Engineer: The target is an ACB domain-containing protein from Chromadorea, a class of nematodes, and the binder is a nanobody, numbered sequentially along its chain.

Target sequence: MDFGEAAAKVKQLKKRPTDDELLELYGLYKQATMGDNTASKPWIDFKGRAKWEAWQKRKGMSSEDAKEQYIKLVQKLVEKYGV

Starting nanobody: DVQLVESGGGLVQAGGSLRLSCAASGFTFSDYIMYWGRQAPGKGREWVSGIFSISGTTAYASSVKGRFTISRDNAKNTLYLQMNNLKPEDTALYYCVKVELSYWEDFTEDDAKEYWGQGTQVTVSS

Modelled complex:
């Protein structure tokens, strides 16, 4: 499974992952596709703040490493929730 | 359906303490991040403190850090806010908020919903 296939497969999960699991997916996806977080920290919108922090947590991780971790997380969620 | 019922507000003198509670129903409480928002008279809504679903990681607005403590009890489906050293500027209607994140990772769309309770009034007198 490559990164693109993993991203598509997460949409096919039979059960909604928890918000924490969705934030982990988000942070890895942003690191993999856009690199280190350079966005300003949101201060009005807590959901935006949570997404920002999930991405910020991955700062310094290479795109290749972020893609690998994303794929591993998707595989774990597929095992946990089914497709 | 989603119900969020805040309680524990009231009138308190500056320097005092209050503990807010939010009883949640109609969803699997432990799956969702939750936060407290507030709206002061004549001002917009602002977030105050949030808490992650499983990890329990907390975050605070700079104006309340060190004075407020958010917590949750997933067994009781209840969100809490312990407010210490209250100041007149903390006077506001306080809301319990449920966040429903989407797993559709399209950066051009709003991918989350927020569900707000009716609020509980906190008034801090000088």
């Amino acid at each position: 499974m490559d990164f693109g296939e993993a991203a598509a497969k997460v949409k096919q999960l039979k059960k909604r992952p928890t918000d924490d699991e969705l934030l982990e997916l988000y942070g890895l996806y942003k690191q993999a596709t856009m690199g280190d977080n350079t966005a300003s920290k949101p201060w009005i919108d807590f959901k935006g703040r949570a997404k920002w922090e999930a991405w910020q947590k991955r700062k310094g991780m290479s795109s290749e490493d972020a893609k690998e971790q994303y794929i591993k997380l998707v595989q774990k969620l597929v095992e946990k929730y089914g497709v | 359906d989603v119900q969020l019922v805040e309680s524990g507000g009231g009138l308190v003198q500056a320097g005092g303490s209050l503990r807010l509670s939010c009883a949640a129903s109609g969803f699997t409480f432990s799956d969702y991040i939750m936060y407290w928002g507030r709206q002061a008279p004549g001002k917009g809504r602002e977030w105050v403190s949030g808490i992650f679903s499983i990890s329990g990681t907390t975050a605070y607005a700079s104006s309340v850090k060190g004075r407020f403590t958010i917590s949750r009890d997933n067994a009781k489906n209840t969100l809490y806010l312990q407010m210490n050293n209250l100041k007149p500027e903390d006077t506001a209607l306080y809301y319990c908020v449920k966040v429903e994140l989407s797993y559709w990772e399209d950066f051009t769309e709003d991918d989350a919903k927020e569900y707000w309770g009716q609020g509980t009034q906190v008034t801090v007198s000088s």

Where is the site?

Analyst: It is mostly helical, including the target's acidic D19 and D20, nonpolar L22, L23 and F46, and basic K47, with loops around R16 and W43. All structures and binding outcomes here are predictions from modeling, not measurements.

Engineer: With the start as the reference, the first round tries I33→L in CDR1 and E105→Q in CDR3.

Analyst: Predicted affinity is about the same, so the reference stays. Leucine keeps isoleucine's contacts with target D19 and F46 and adds L23. Position 105 only grazes the target either way.

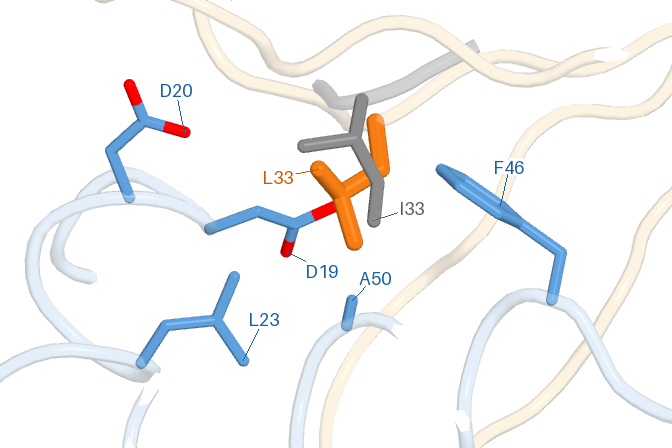
I33→L near target D19, L23 and F46, with the old side chain gray, the new one orange and target residues blue. Only one of the repeated predictions is pictured each time, with dashes for its possible hydrogen bonds; only those that persist from model to model count as bonds in the text.

Engineer: What about I51→T and F52→Y in CDR2, with E114→G in CDR3?

Analyst: Predicted affinity is far lower, and no reliable binding arrangement emerges. F52 lies against target L23, F46 and A50, a nonpolar patch that may not suit a hydroxyl. But I51 grazes target F46 and E114 touches K47, so the cause is uncertain.

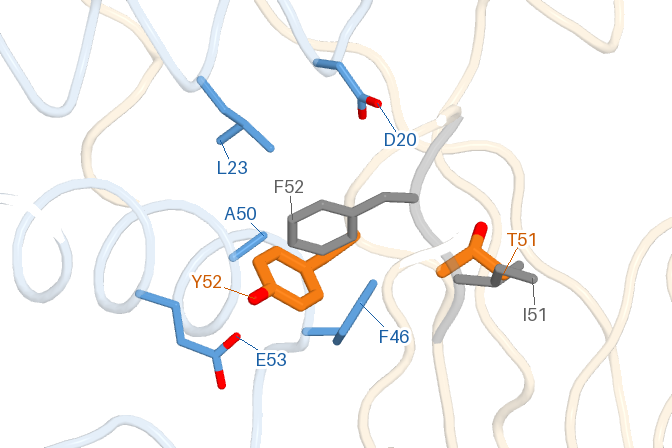
F52→Y and I51→T, overlaid on the earlier pose, near target L23, F46 and A50.

Engineer: And I33→L with Y35→R, both in CDR1?

Analyst: Much lower predicted affinity, again without a dependable pose. Since L33 was tolerated earlier, suspicion falls on arginine, which replaces a ring resting on target F46 with a charge.

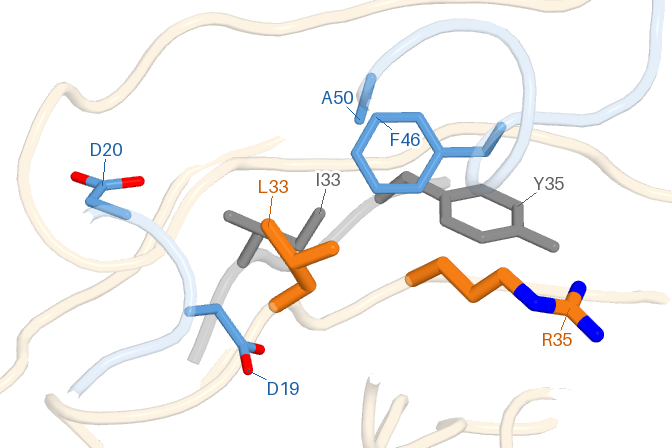
I33→L and Y35→R near target D19 and F46.

Engineer: Next come I33→L, T57→R in CDR2 and T108→S in CDR3.

Analyst: Predicted affinity is higher, making this the reference. Where threonine had no steady partner, R57 forms a salt bridge with target E53. L33 again adds target L23, and position 108 stays clear. The charge pair is a plausible contributor, though it is not isolated.

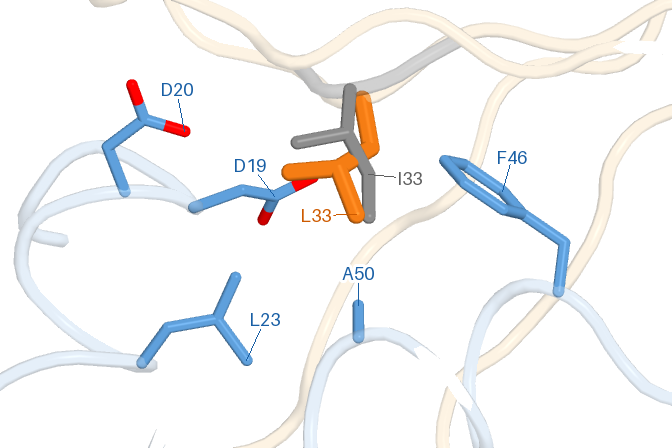
I33→L near target D19, L23 and F46.

Engineer: How do V99→F and Y103→F fare in CDR3?

Analyst: They give far lower predicted affinity. F99 adds target F46 to valine's K47 contact, and F103 trades target K11 for P17. However, binder L101 loses its backbone hydrogen bond to target D19, and binder E114 its salt bridge to K47. Extra bulk at 99 may displace the loop.

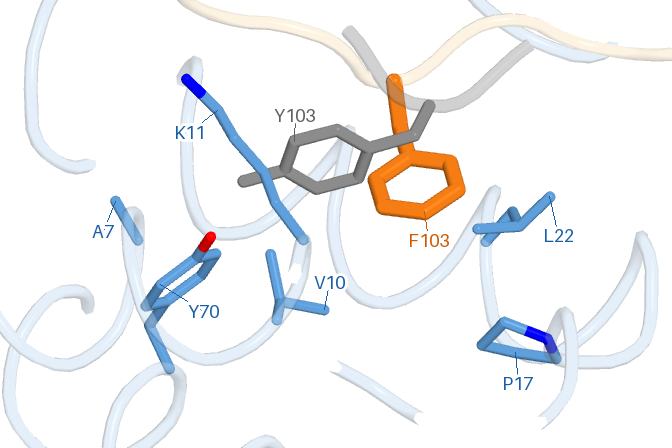
Y103→F near target V10, K11, P17 and L22.

Engineer: What of D31→Y and Y32→D in CDR1, plus E114→Q?

Analyst: Predicted affinity is far lower, and the model cannot place the binder confidently. In the reference, D31 touches target T18, Y32 rests on R16 and E114 pairs with K47. The variant removes that charge pair and puts an acid near target D19, either of which might hurt.

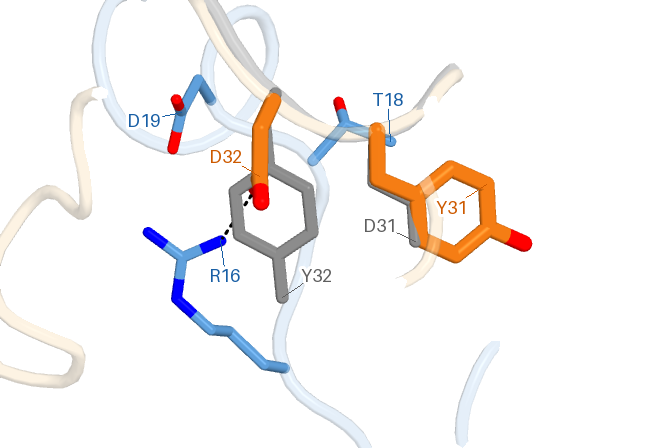
D31→Y and Y32→D near target R16, T18 and D19.

Engineer: Now I54→N in CDR2, with W104→D and E105→Q in CDR3.

Analyst: The result is higher predicted affinity and a new reference. N54 gives up target T18 but keeps the backbone hydrogen bond to D20. Neither residue at 104 makes steady contact, and Q105 merely brushes target Y26 and Y29, where glutamate touched A7 and Y29. Elsewhere, binder D110 gains a salt bridge to target K47 and the CDR3 rings gain packing, so the benefit may be indirect.

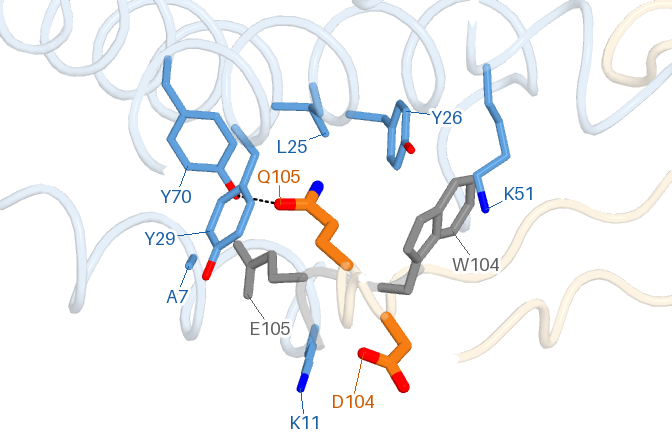
E105→Q and W104→D near target K11, Y26 and Y29.

Engineer: What happens with E100→L, S102→I and Y103→F, all in CDR3?

Analyst: Predicted affinity comes out lower. L100 settles against target R16, which glutamate only grazed, and I102 loses serine's faint touch on L22. Lacking the hydroxyl, F103 loses the hydrogen bond to target R16's backbone and the P17 contact. Binder L101's bond to target D19 also goes, which may matter more.

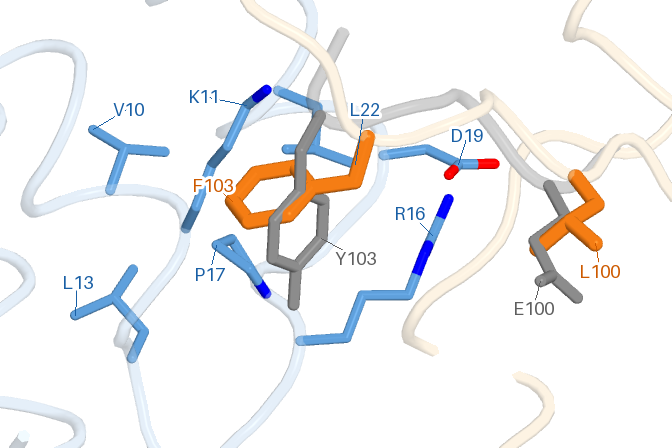
Y103→F and E100→L near target R16, P17, D19 and L22.

Engineer: And S53→L in CDR2, with E100→D?

Analyst: Here predicted affinity is much lower. S53 hydrogen-bonds to both the side chain and backbone of target D20. Leucine packs against target T18, D19 and D20 without those bonds, probably a poor exchange beside acids. D100 remains peripheral, and binder L101 again loses its bond to target D19.

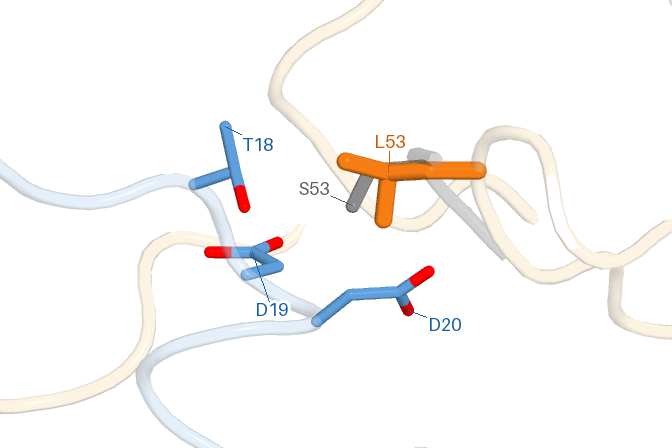
S53→L near target T18, D19 and D20.

Engineer: The next round combines Y32→R, G50→P in CDR2 and Y103→V.

Analyst: Far lower predicted affinity follows. R32 gains a salt bridge to target D19 but sits close to the like-charged R16, where tyrosine packed. P50 presses on target F46, which glycine only brushed, and V103 retains just L22. Binder L33 and framework W47 lose contacts too, and no single substitution can be blamed.

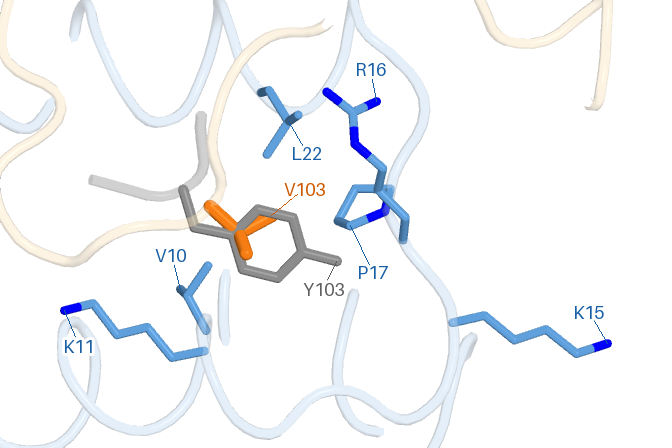
Y103→V near target V10, R16, P17 and L22.

Engineer: How about D31→E with F52→L?

Analyst: Predicted affinity is lower. E31 keeps aspartate's contacts and adds a salt bridge to target K15. L52, however, hardly reaches target D20, L23, F46 and A50, which phenylalanine covered. Losing the broad ring probably outweighs an exposed charge pair.

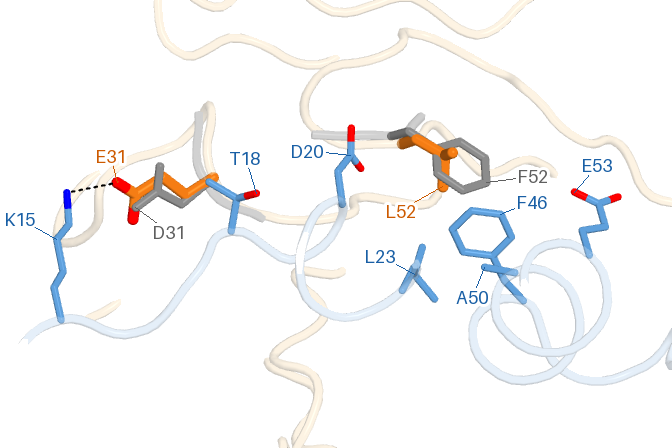
D31→E and F52→L near target K15, L23, F46 and A50.

Engineer: And S55→Y in CDR2, with F107→K in CDR3?

Analyst: Predicted affinity is essentially unchanged, and the reference stands. Position 55 loses its backbone hydrogen bond to target D20, and 107 leaves Y29 and K30. Those contacts seem dispensable, though binder Q105's new packing on target L25 may compensate.

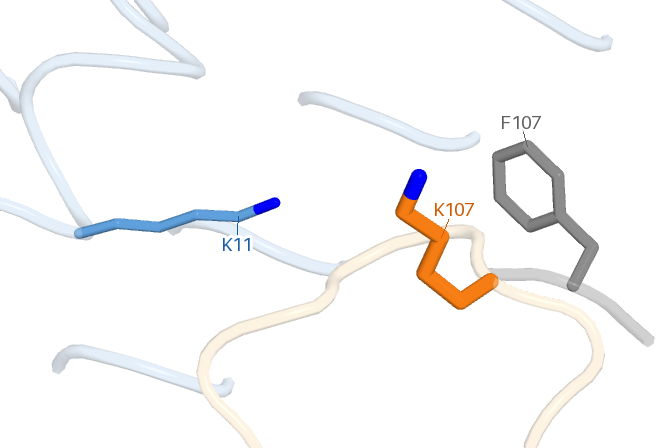
F107→K, with the old binder overlaid on the new pose, near target K11.

Engineer: What do V99→K, Y103→E and F107→S do?

Analyst: They leave predicted affinity far lower, with no trustworthy pose. Lysine brings a like charge to valine's place beside target K47, and glutamate replaces a ring lying on nonpolar V10, P17 and L22. Either could be costly, while losing F107's ring was tolerated before.

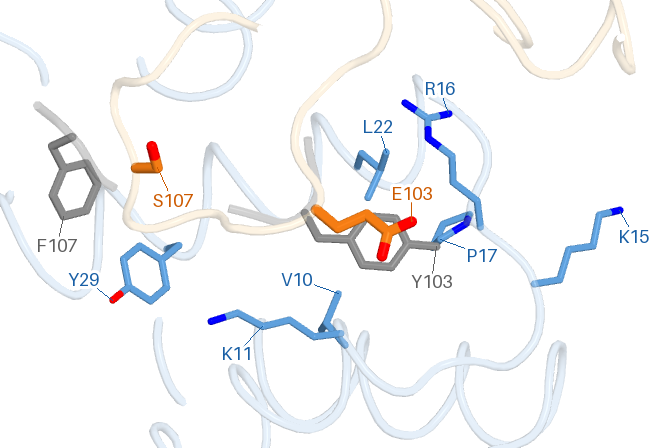
Y103→E and F107→S near target V10, L22 and Y29.

Engineer: Then Y35→W with V99→W?

Analyst: Predicted affinity ends up much lower. Both tryptophans reach further, W35 adding target K47 to F46, and W99 adding K51 to K47. Yet binder L33 leaves target L23, and L101 loses both its bond and packing with D19. The larger rings may prop the interface open.

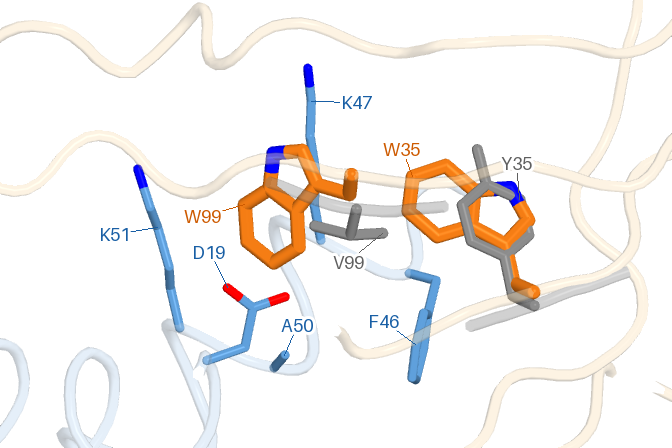
V99→W and Y35→W near target F46, K47 and K51.

Engineer: Next are L33→Y, F52→N and V99→I.

Analyst: For these, predicted affinity is far lower. Y33 gains a hydrogen bond to target D20 but leaves F46, N52 abandons the nonpolar patch, and I99 adds F46. The binder shifts, and its W47 loses its hold on target W43, I44 and D45. The packing around target F46 seems hard to rearrange.

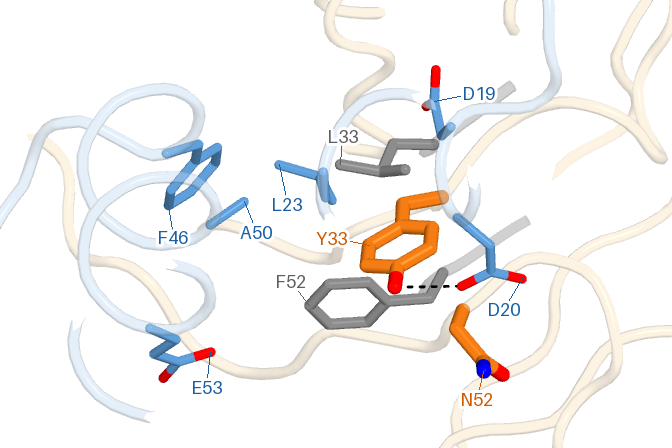
L33→Y and F52→N near target D20, L23 and F46.

Engineer: What about Y103→V with F107→S?

Analyst: Predicted affinity is higher, and this becomes the reference. V103 touches target K11 and L22, giving up tyrosine's V10, R16 and P17 contacts, while S107 leaves Y29 and K30. Binder D104 now meets target K11, and Q105 meets L25. Smaller side chains may let CDR3 resettle, though the contacts don't fully explain the gain. V103's earlier setback therefore probably reflects its companions.

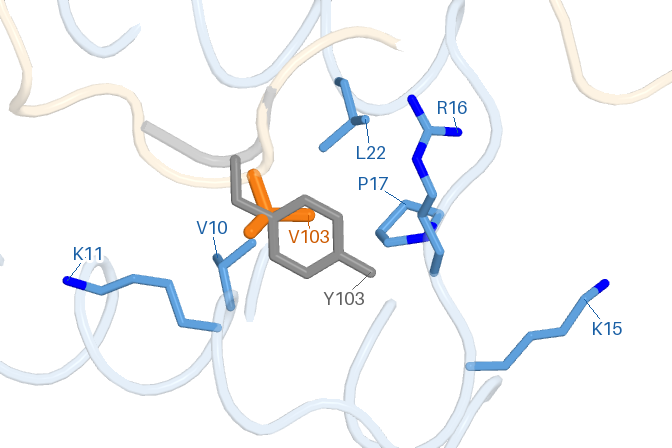
Y103→V near target V10, K11, R16 and L22.

Engineer: And F52→N with V103→I?

Analyst: That pair has lower predicted affinity. N52 touches only target D20, leaving L23, F46 and A50, while I103 keeps L22 and swaps K11 for V10. The missing ring is the likelier cause, consistent with the other replacements at 52.

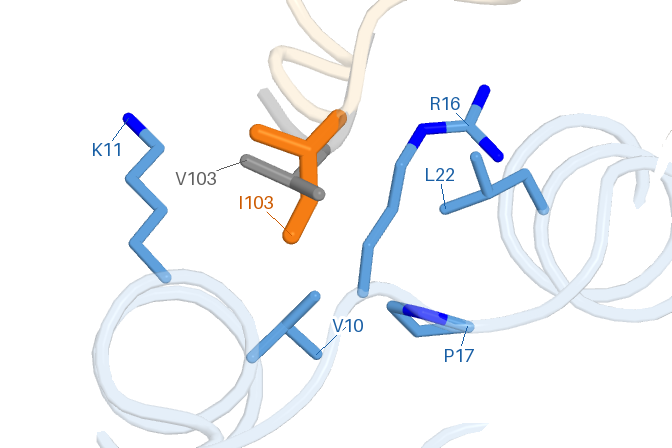
V103→I near target V10, K11 and L22.

Engineer: Which design is best overall?

Analyst: The one carrying I33→L, I54→N, T57→R, Y103→V, W104→D, E105→Q, F107→S and T108→S. Its predicted affinity is far higher than the start's, and its modeled interface is confident.

Final nanobody: DVQLVESGGGLVQAGGSLRLSCAASGFTFSDYLMYWGRQAPGKGREWVSGIFSNSGRTAYASSVKGRFTISRDNAKNTLYLQMNNLKPEDTALYYCVKVELSVDQDSSEDDAKEYWGQGTQVTVSS

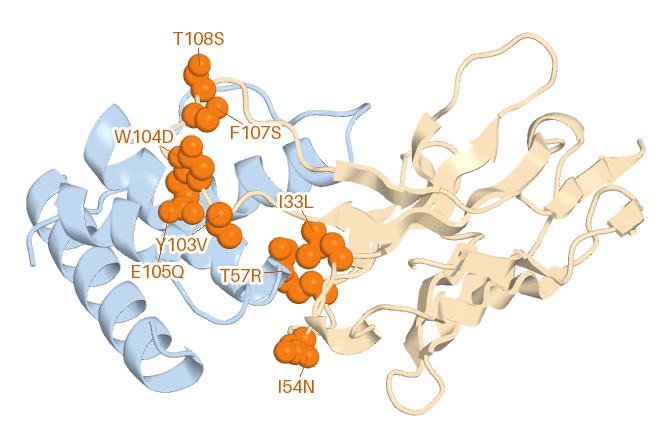
The final complex, with the target pale blue, the binder pale orange and side chains that differ from the start as orange spheres.

Engineer: So what does this target want from a binder?

Analyst: The predictions favor nonpolar packing around target L23 and F46, supplied by binder L33, Y35 and especially F52, with framework W47 holding the W43 loop. They favor small, polar S53 at target D20, and preserving the backbone bonds from binder 31, 33 and 101 to target D19. In CDR3, they favor compact valines at 99 and 103, with no ring needed at 104 or 107. Binder R57 and E114 complement target E53 and K47.

Because substitutions came in groups, these preferences are inferences. The predictions argue against bulk or charge at 35 and 99, replacing F52, a greasy residue at 53, and adding contacts at the expense of the hydrogen bonds to target D19.